Designing a minibinder for a MoaD/ThiS family protein

A surface that mixes greasy and polar groups sets a binder two tasks: to cover the hydrocarbon, and to compensate any charge or backbone group that it cuts off from water. The site considered here, on a MoaD/ThiS family protein from Actinomycetes, poses this problem with aromatic, leucine and proline residues lying among arginines and glutamates. All structures below are computed, and every verdict on binding comes from a prediction about the interface, with nothing measured.

The target, possibly one domain of the full protein: MEESLTAVTPGETAPGAVPGGAASSGEGQPAVTVRYWAAARAAAGCAEETFRGGTVGEVLESARAAHSDEPRFDKVLSICSLLLGEQPIGSRSPADVAVAEGDVVEVLPPFAGGTDV

The starting minibinder, of 93 residues: SASFDFEAFEDMKKEIKELFRENGEEEEAEMLEELFEEIRRDKDIQEYAKPFLKLYQYYKENGKEMTVESARSMLENFKEIIAEWKEEKREAQ

Here is the predicted structure of the unmutated complex.
């Protein structure tokens, strides 16, 4: 029955079904635009960038990696408020917030009082 | 594609102006009025202001009250987004 499981894995999924139907072959992880405002734009040195990731947290870790030569970027980002589309993520952890292809994460400096907004 | 929520924008302006005036910061209140008029007149600047307006609305929905410190921060944010729009407009020329 190994050929059955192998056929399920490679035959059911590998040559015709999996490569063409799998997300990795047609679409990778979502492409997400990170848009920076005010002090966040100054720290980033650009208005927006695109990264791939499955969550807001993954996308922002890519942004941090891309700006690792600018120490202010990580510090400013850590206190910013985040919107996914038109909705603040609020108290949710960015690692728990899923994203979709074409989503926009807005990075805004906080009101006074920090990131818990 | 959502239109600009002018009613919420006016509510935010009124709240921030009252905070400045209650704290003796009349020059800040006047600057806020000028900035908000600039935003009200220009649909492109309104797009820059929308994320901050959405954040304000979230605060209101969650029972958060602004302080004068919050008001000062918002004044600075609006100064900066208007500057960012002007820079972007200059680059488009």
């Amino acid at each position: 029955m190994e050929e059955s499981l192998t056929a399920v894995t490679p035959g059911e999924t590998a040559p015709g079904a999996v490569p063409g139907g799998a997300a990795s072959s047609g679409e990778g992880q979502p492409a997400v635009t990170v848009r920076y405002w005010a002090a966040a734009r100054a720290a980033a040195g650009c208005a927006e960038e695109t990264f791939r990731g499955g969550t807001v947290g993954e996308v922002l870790e890519s942004a941090r990696a891309a700006h690792s030569d600018e120490p202010r970027f990580d510090k400013v980002l850590s206190i910013c408020s985040l919107l996914l589309g038109e909705q603040p993520i609020g108290s949710r952890s960015p690692a728990d917030v899923a994203v979709a292809e074409g989503d926009v994460v807005e990075v805004l400096p906080p009101f006074a009082g920090g990131t818990d907004v | 594609s959502a239109s600009f929520d002018f009613e919420a924008f006016e509510d935010m302006k009124k709240e921030i102006k009252e905070l400045f005036r209650e704290n003796g910061e009349e020059e800040e209140a006047e600057m806020l009025e000028e900035l908000f008029e600039e935003i009200r007149r220009d649909k492109d600047i309104q797009e820059y202001a929308k994320p901050f307006l959405k954040l304000y609305q979230y605060y209101k929905e969650n029972g958060k009250e602004m302080t004068v410190e919050s008001a000062r921060s918002m004044l600075e944010n609006f100064k900066e987004i208007i500057a960012e729009w002007k820079e972007e407009k200059r680059e488009a020329q």

Initially, binder helix 3 lies against the target's strand residues Trp37, Ser81 and Leu108 and reaches the loop carrying Glu86 and Pro88. Helix 4 meets target Ala38, Ala39 and Arg41, and both helices touch target Phe111 in another loop. Each trial mutates the binder's running best, and its mutations are discarded unless said to be kept.

The first trial is Y48N+A49F+E88D. In helix 3, Tyr48 rests on target Trp37 and Ala49 has no stable target contact, while Glu88 in helix 4 only grazes target Arg41. The variant outperforms the starting design in silico and becomes the running best. Asn48 hydrogen-bonds to target Arg35, Asp88 forms a salt bridge with Arg41, and Phe49 stays off the target. Binder Met12 and Asn77 also gain packing, on target Phe111 and Pro109 respectively. The new polar pairings may explain the gain, but no single mutation can be credited.

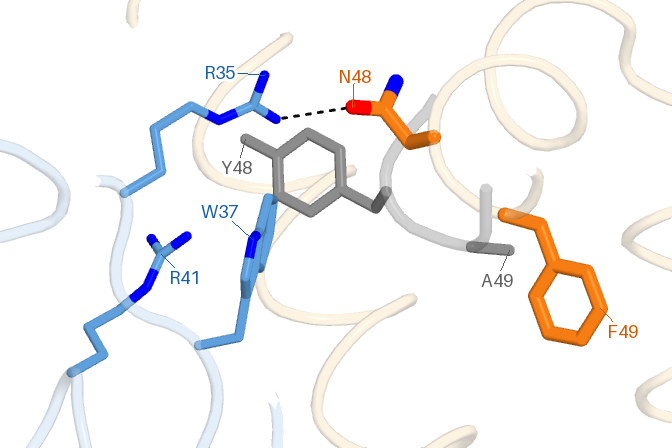
Y48N and A49F are shown with target Arg35, Trp37 and Arg41, with old side chains in gray, new ones in orange and target residues in blue. These views use one predicted model apiece and draw its polar contacts as dashes; the text follows the consensus of the predictions, so the two can differ.

E84F replaces a helix 4 glutamate that hydrogen-bonds to the backbone of target Ala38 and forms a salt bridge with target Arg41. Predicted affinity decreases sharply. The variant cannot be placed reliably on the target, so its contacts are unknown. In this sequence background, the glutamate's polar links may be needed to position the helix.

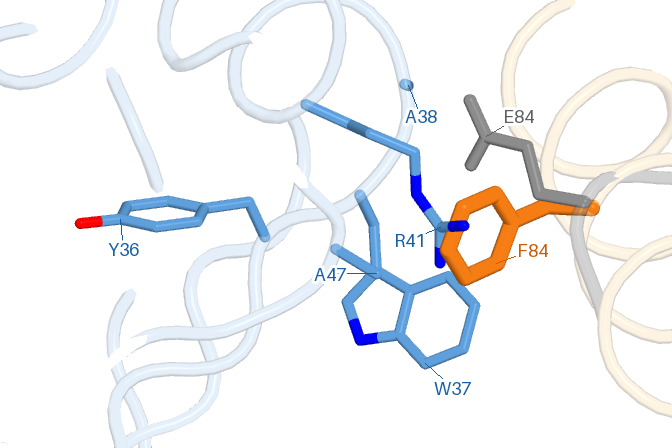
E84F is overlaid on the earlier design's pose, with target Trp37, Ala38 and Arg41.

N48Y+Y59Q+N62V alters three helix 3 residues: Asn48, bonded to target Arg35; Tyr59, lying against target Phe111; and Asn62, which has no steady partner. The combination is predicted to be deleterious. Tyr48 returns to target Trp37 in place of the Arg35 bond, and Gln59 still touches Phe111, but binder Leu55 leaves target Leu83 and Pro88. Losing the hydrogen bond or the aromatic ring at position 59 could each contribute.

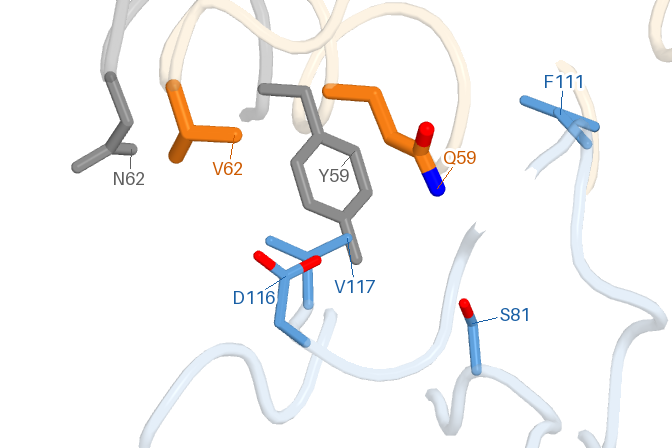
Y59Q and N62V appear with target Ser81, Phe111 and Val117.

In K50M+F52I+N77S, Lys50 has no regular target contact, Phe52 covers target Leu108 and Pro109 from helix 3, and Asn77 meets Pro109 from helix 4. This variant underperforms the running best in silico. Met50 remains unengaged, Ile52 reaches only Leu108, and Ser77 touches target Ala38 and Pro109. The salt bridge from binder Asp88 also disappears. Isoleucine may be too small to span the patch that the ring covered, although its effect is not isolated.

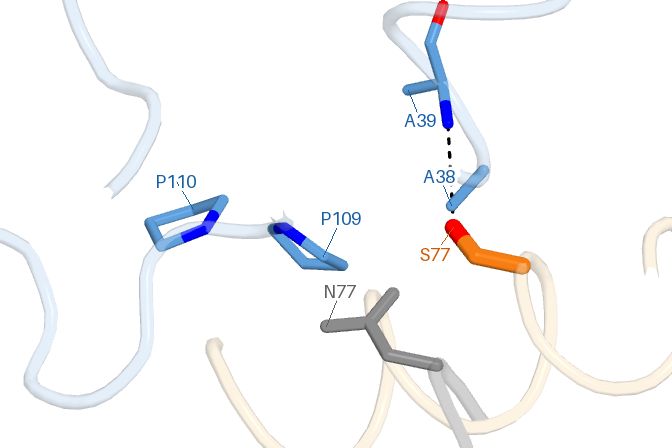
N77S is drawn beside target Ala38, Ala39 and Pro109.

K54R exchanges a helix 3 lysine that leans on target Glu86. The mutation is predicted to be neutral, and lysine stays. Arg54 touches target Pro88 as well as Glu86, while binder Glu47 comes close to the like charge of Glu86. Either positive side chain seems to serve beside this acidic residue.

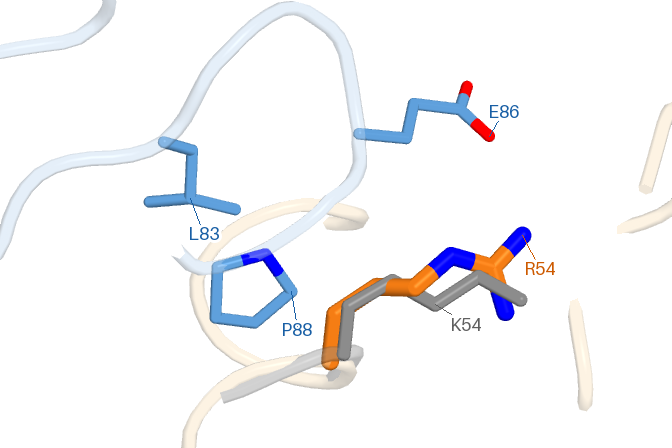
K54R is shown with target Leu83, Glu86 and Pro88.

E80I changes a helix 4 glutamate that sits against target Ala38. Predicted affinity increases, and Ile80 is carried forward. The isoleucine touches the same alanine, so the list of partners does not explain the gain. Plausibly, a hydrocarbon suits the alanine's methyl group better than a carboxylate, which is costly to shield from water.

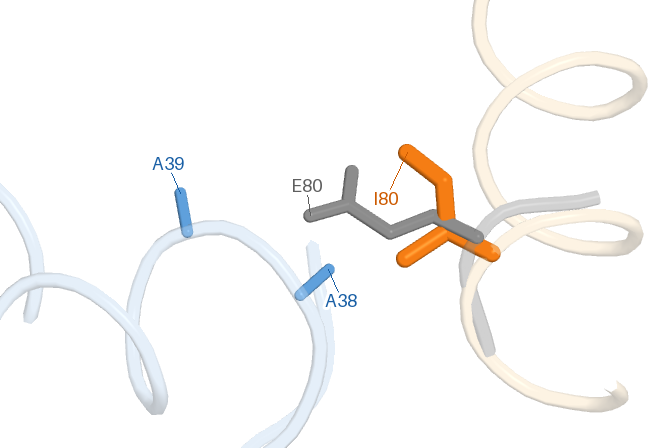
E80I appears next to target Ala38 and Ala39.

The neighboring mutation I81E replaces an isoleucine in contact with target Trp37, Ala38 and Pro109. It is predicted to diminish binding. Glu81 gains a hydrogen bond to the Ala38 backbone and a salt bridge with target Arg41, but it gives up Pro109, and binder Ile80 loses Ala38. In this setting, the added polar contacts apparently fail to repay the lost packing.

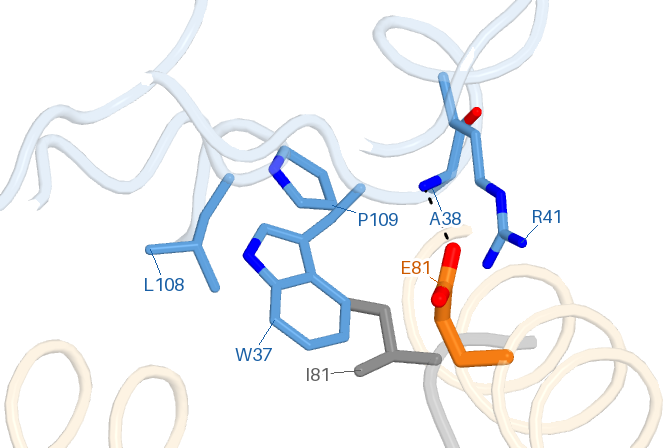
I81E is drawn among target Trp37, Ala38, Arg41 and Pro109.

W85Y substitutes the helix 4 tryptophan that touches target Trp37. Predicted affinity is essentially unchanged, so the running best stands. Tyr85 makes no lasting contact with the target, which suggests that the tryptophan's contact contributes little.

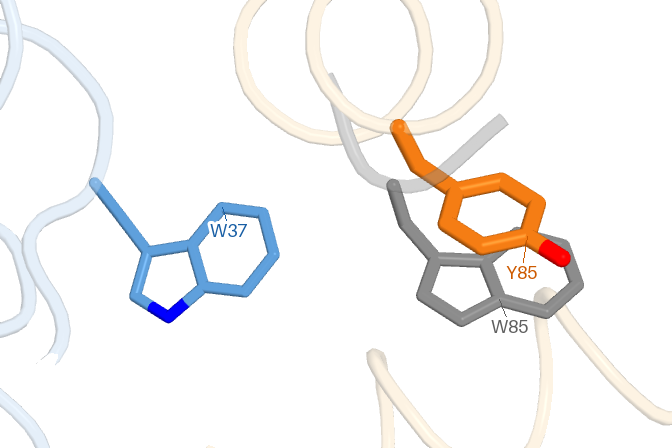
W85Y is shown with target Trp37.

E69S+I81E pairs a change at Glu69, a helix 4 residue without a steady target partner, with replacement of Ile81, still on target Trp37, Ala38 and Pro109. The pair underperforms in silico. Ser69 remains off the target, Glu81 touches Trp37 and bonds to the Ala38 backbone, and binder Asn48 loses target Arg35. Serine at position 69 does not appear sufficient to make this trade of packing worthwhile.

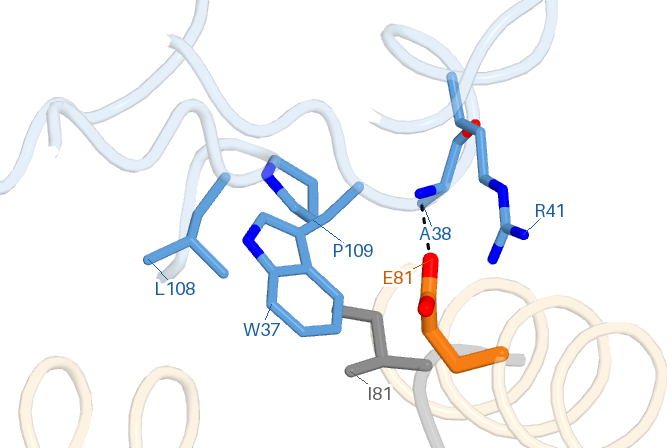
I81E appears with target Trp37, Ala38, Leu108 and Pro109.

K54E reverses the charge of the lysine lying against target Glu86 and Pro88. Predicted affinity is far lower. Glu54 hardly reaches Glu86, and the bond from binder Asn48 to target Arg35 is lost. Since arginine is tolerated here, repulsion between carboxylates is the likely cause.

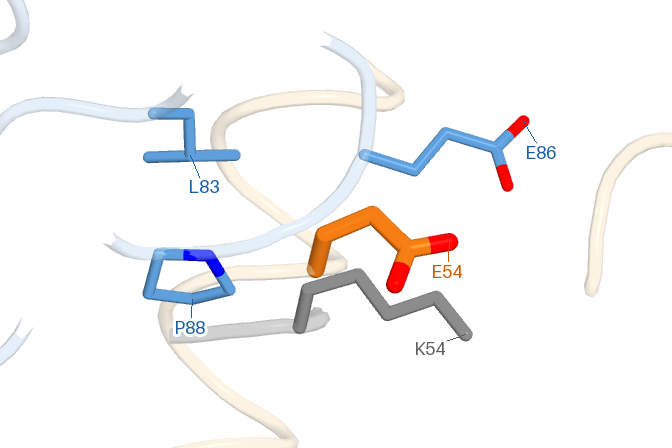
K54E is drawn with target Leu83, Glu86 and Pro88.

E69S+E84F changes the unengaged Glu69 together with Glu84, which touches target Trp37, bonds to the Ala38 backbone and pairs with Arg41. The combination is predicted to boost binding, and both mutations are kept. Ser69 has no stable contact, while Phe84 lies on the target helix at Arg41 and Ala42. Binder Phe52 gains target Trp37 as binder Ile81 loses it, and Asn48 lets go of target Arg35.

An aromatic ring can pack well along an arginine, yet E84F alone was predicted to be strongly deleterious. This variant differs from that one by Ile80 and Ser69, so either or both presumably allow the helix to settle without the glutamate.

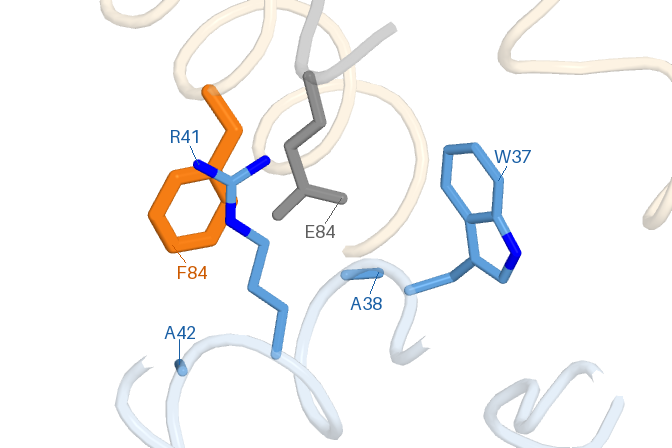
E84F is shown with target Trp37, Ala38, Arg41 and Ala42.

K54R recurs on the new running best, where Lys54 contacts target Glu86. The two designs perform alike in silico, and lysine is retained. Arg54 bonds to the Glu86 backbone and touches target Leu83 and Pro88, while binder Tyr59 and Lys64 lose target Val117. These gains and losses may cancel.

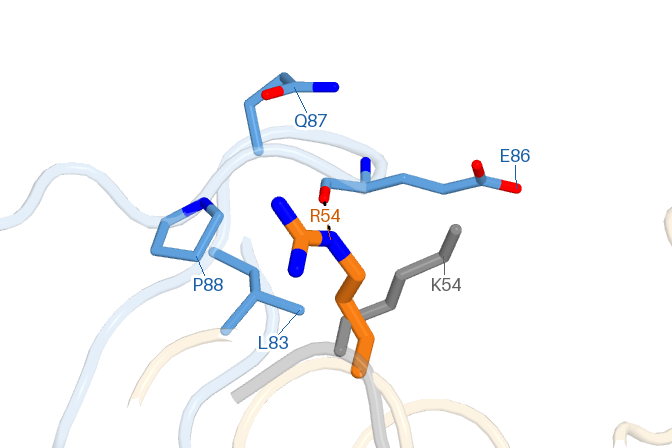
K54R appears beside target Leu83, Glu86, Gln87 and Pro88.

Y58W+F84Q+D88E involves Tyr58 of helix 3, on target Pro88 and Gly90; Phe84, on target Arg41 and Ala42; and Asp88, paired with that arginine. The set is predicted to be strongly deleterious. Trp58 and Glu88 preserve their predecessors' contacts, but Gln84 misses Ala42, and binder Asn77 loses a hydrogen bond to the backbone of target Ala39. Poorer seating of helix 4 is a reasonable inference, though any of the mutations could be responsible.

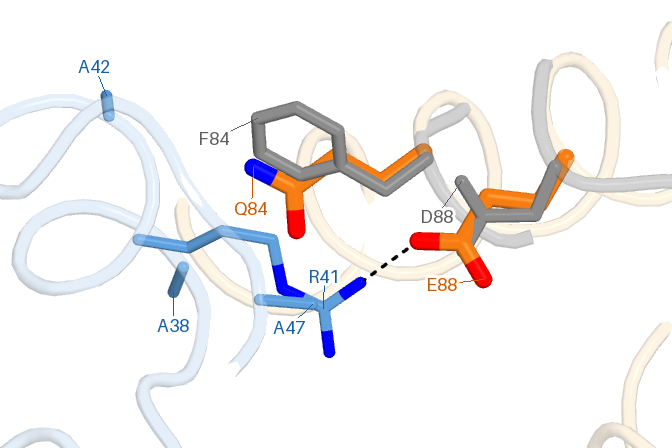
F84Q and D88E are drawn with target Ala38, Arg41 and Ala42.

I81E is now applied where Ile81 touches only target Ala38. Predicted affinity is higher, and the variant becomes the running best. Glu81 lies against target Trp37 and hydrogen-bonds to the Ala38 backbone. This sequence differs from the earlier E69S+I81E variant only by E84F, so position 84 appears to govern the result. With Glu84 gone, Glu81 may take over its backbone bond without a like charge one helical turn away, and there is less isoleucine packing to sacrifice.

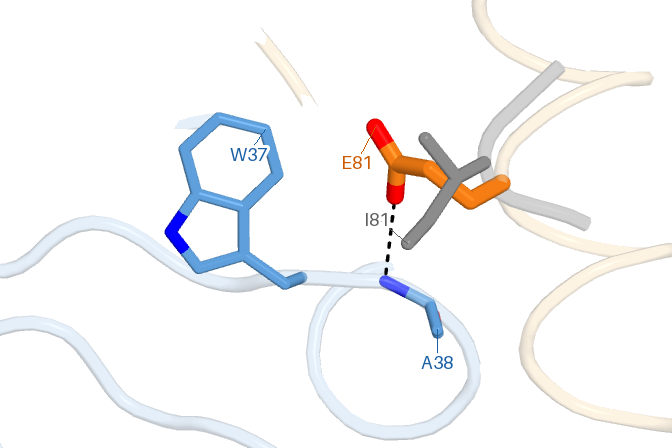
I81E is shown beside target Trp37 and Ala38.

N48R+Y58E replaces Asn48, now resting on target Trp37, and Tyr58, over target Pro88 and Gly90. The pair is predicted to be neutral and is not adopted. Arg48 keeps Trp37 but approaches the like charge of target Arg41, and Glu58 retains only Pro88. New packing of binder Leu55 against target Leu83 and Pro88 may offset these costs.

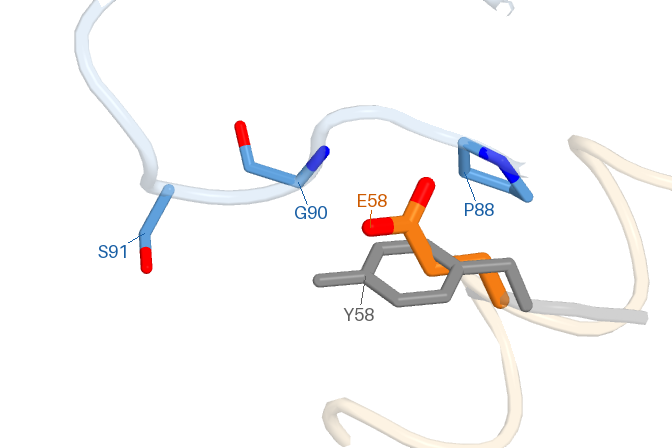
Y58E appears with target Pro88, Gly90 and Ser91.

In Y56L+F84Y, the original Tyr56 of helix 3 contacts target Phe111, and Phe84 covers target Arg41 and Ala42. A large decrease in predicted affinity follows. Tyr84 keeps both partners and adds a bond to the Ala42 backbone. Leu56 still touches Phe111, but binder Met12 and Met66 no longer do. A loosened enclosure around Phe111 is a plausible cause, although a penalty from the new hydroxyl cannot be excluded.

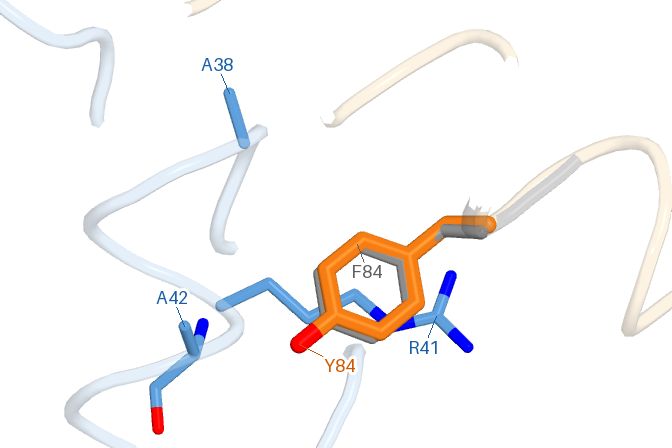
F84Y is drawn with target Ala38, Arg41 and Ala42.

N77Q lengthens an asparagine that fits against target Ala38 and Pro109 and bonds to the Ala39 backbone. The mutation is predicted to diminish binding. Gln77 retains all these contacts, yet binder Met12, Tyr56 and Met66 lose target Phe111. The extra methylene may shift the binder enough to disturb packing elsewhere.

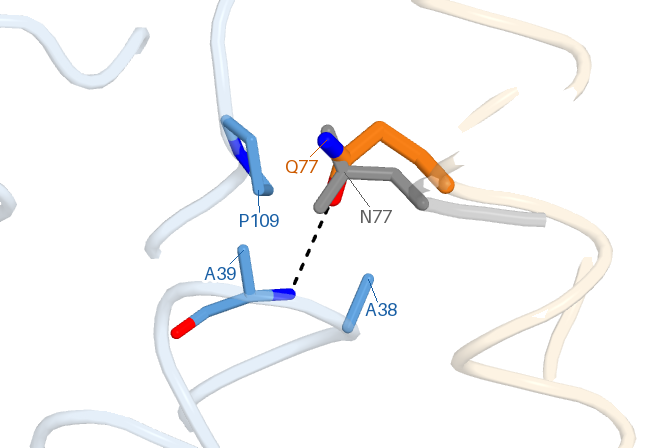
N77Q is shown among target Ala38, Ala39 and Pro109.

N48F+P51Y+S70H changes Asn48, on target Trp37; Pro51 of helix 3, on target Trp37 and Leu108; and Ser70 of helix 4, bonded to the backbone of target Phe111. Predicted affinity is lower. Phe48 adds Leu108, and Tyr51 spreads across the target's strands, hydrogen-bonding to Arg35 and Glu106. However, His70 trades the backbone bond for contact with target Ala112, and binder Phe52 loses Trp37. The bulkier residues may displace interactions worth more than those they create.

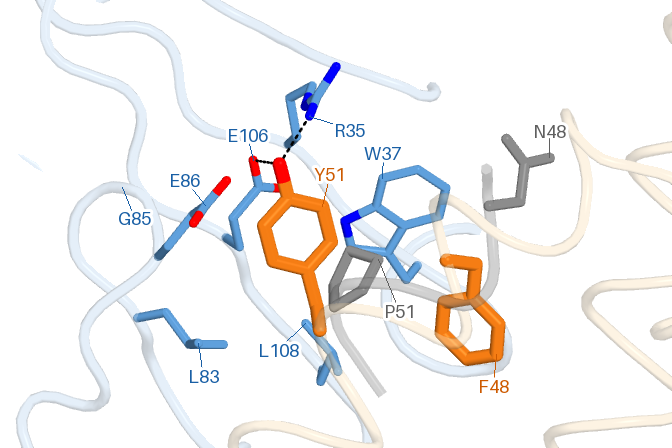
P51Y and N48F appear with target Arg35, Trp37, Glu106 and Leu108.

P51I+L55S+F78L replaces Pro51, on target Trp37 and Leu108; Leu55 of helix 3, on target Ser81 and Phe111; and Phe78, a helix 4 residue with no stable target contact. In silico, the variant underperforms the running best. Ile51 adds target Leu83 and Glu106, Ser55 keeps only Phe111, and Leu78 remains unengaged. Reduced hydrophobic bulk at position 55 may be costly, as might changes in the binder's own shape at positions 51 and 78.

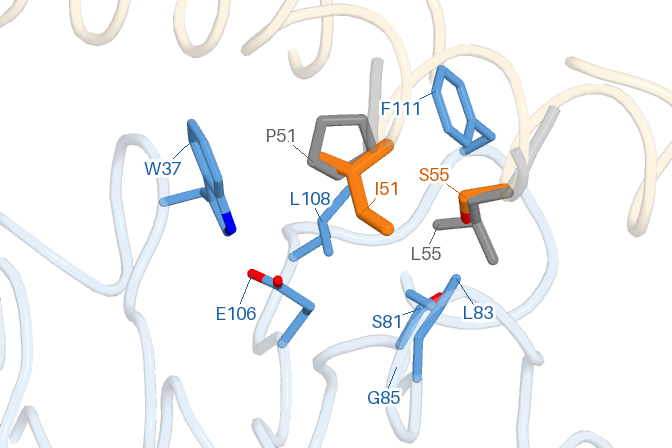
P51I and L55S are drawn with target Trp37, Ser81, Leu108 and Phe111.

The best design overall carries Y48N+A49F+E69S+E80I+I81E+E84F+E88D. Its interface is modelled with confidence, and its predicted affinity is far higher than that of the starting design.

Its sequence is: SASFDFEAFEDMKKEIKELFRENGEEEEAEMLEELFEEIRRDKDIQENFKPFLKLYQYYKENGKEMTVSSARSMLENFKIEIAFWKEDKREAQ

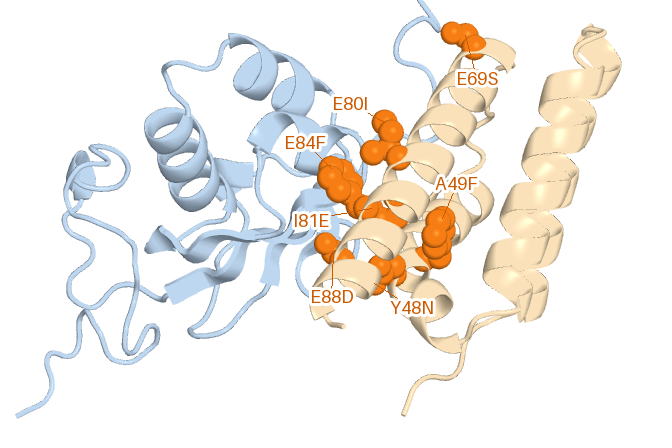
The final complex has the target in pale blue and the binder in pale orange, with side chains that differ from the start as orange spheres.

The predictions favor a binder that covers target Trp37, Leu108 and Pro109 with compact Pro51 and aromatic Phe52, and surrounds target Phe111 with Met12, Phe52, Leu55, Tyr56, Tyr59, Met66 and Met74. Short polar side chains, the binder's Ser70 and Asn77, bond to the target backbone alongside this packing. Several of these preferences rest on combined mutations and remain tentative. The evidence is more direct at binder position 54, where lysine or arginine suits target Glu86 and glutamate is strongly disfavored.

Along helix 4, the predictions favor hydrophobic Ile80 against target Ala38, aromatic Phe84 over target Arg41 and Ala42, and acidic Asp88 paired with that arginine, while Glu81 bonds to the Ala38 backbone. These choices are interdependent: Phe84 is favored only in the background containing Ile80 and Ser69, and Glu81 only once Phe84 is present. The changes to avoid are those that open the enclosure around target Phe111, bring negative charge against target Glu86 from position 54, or add contacts at the expense of well-fitted packing.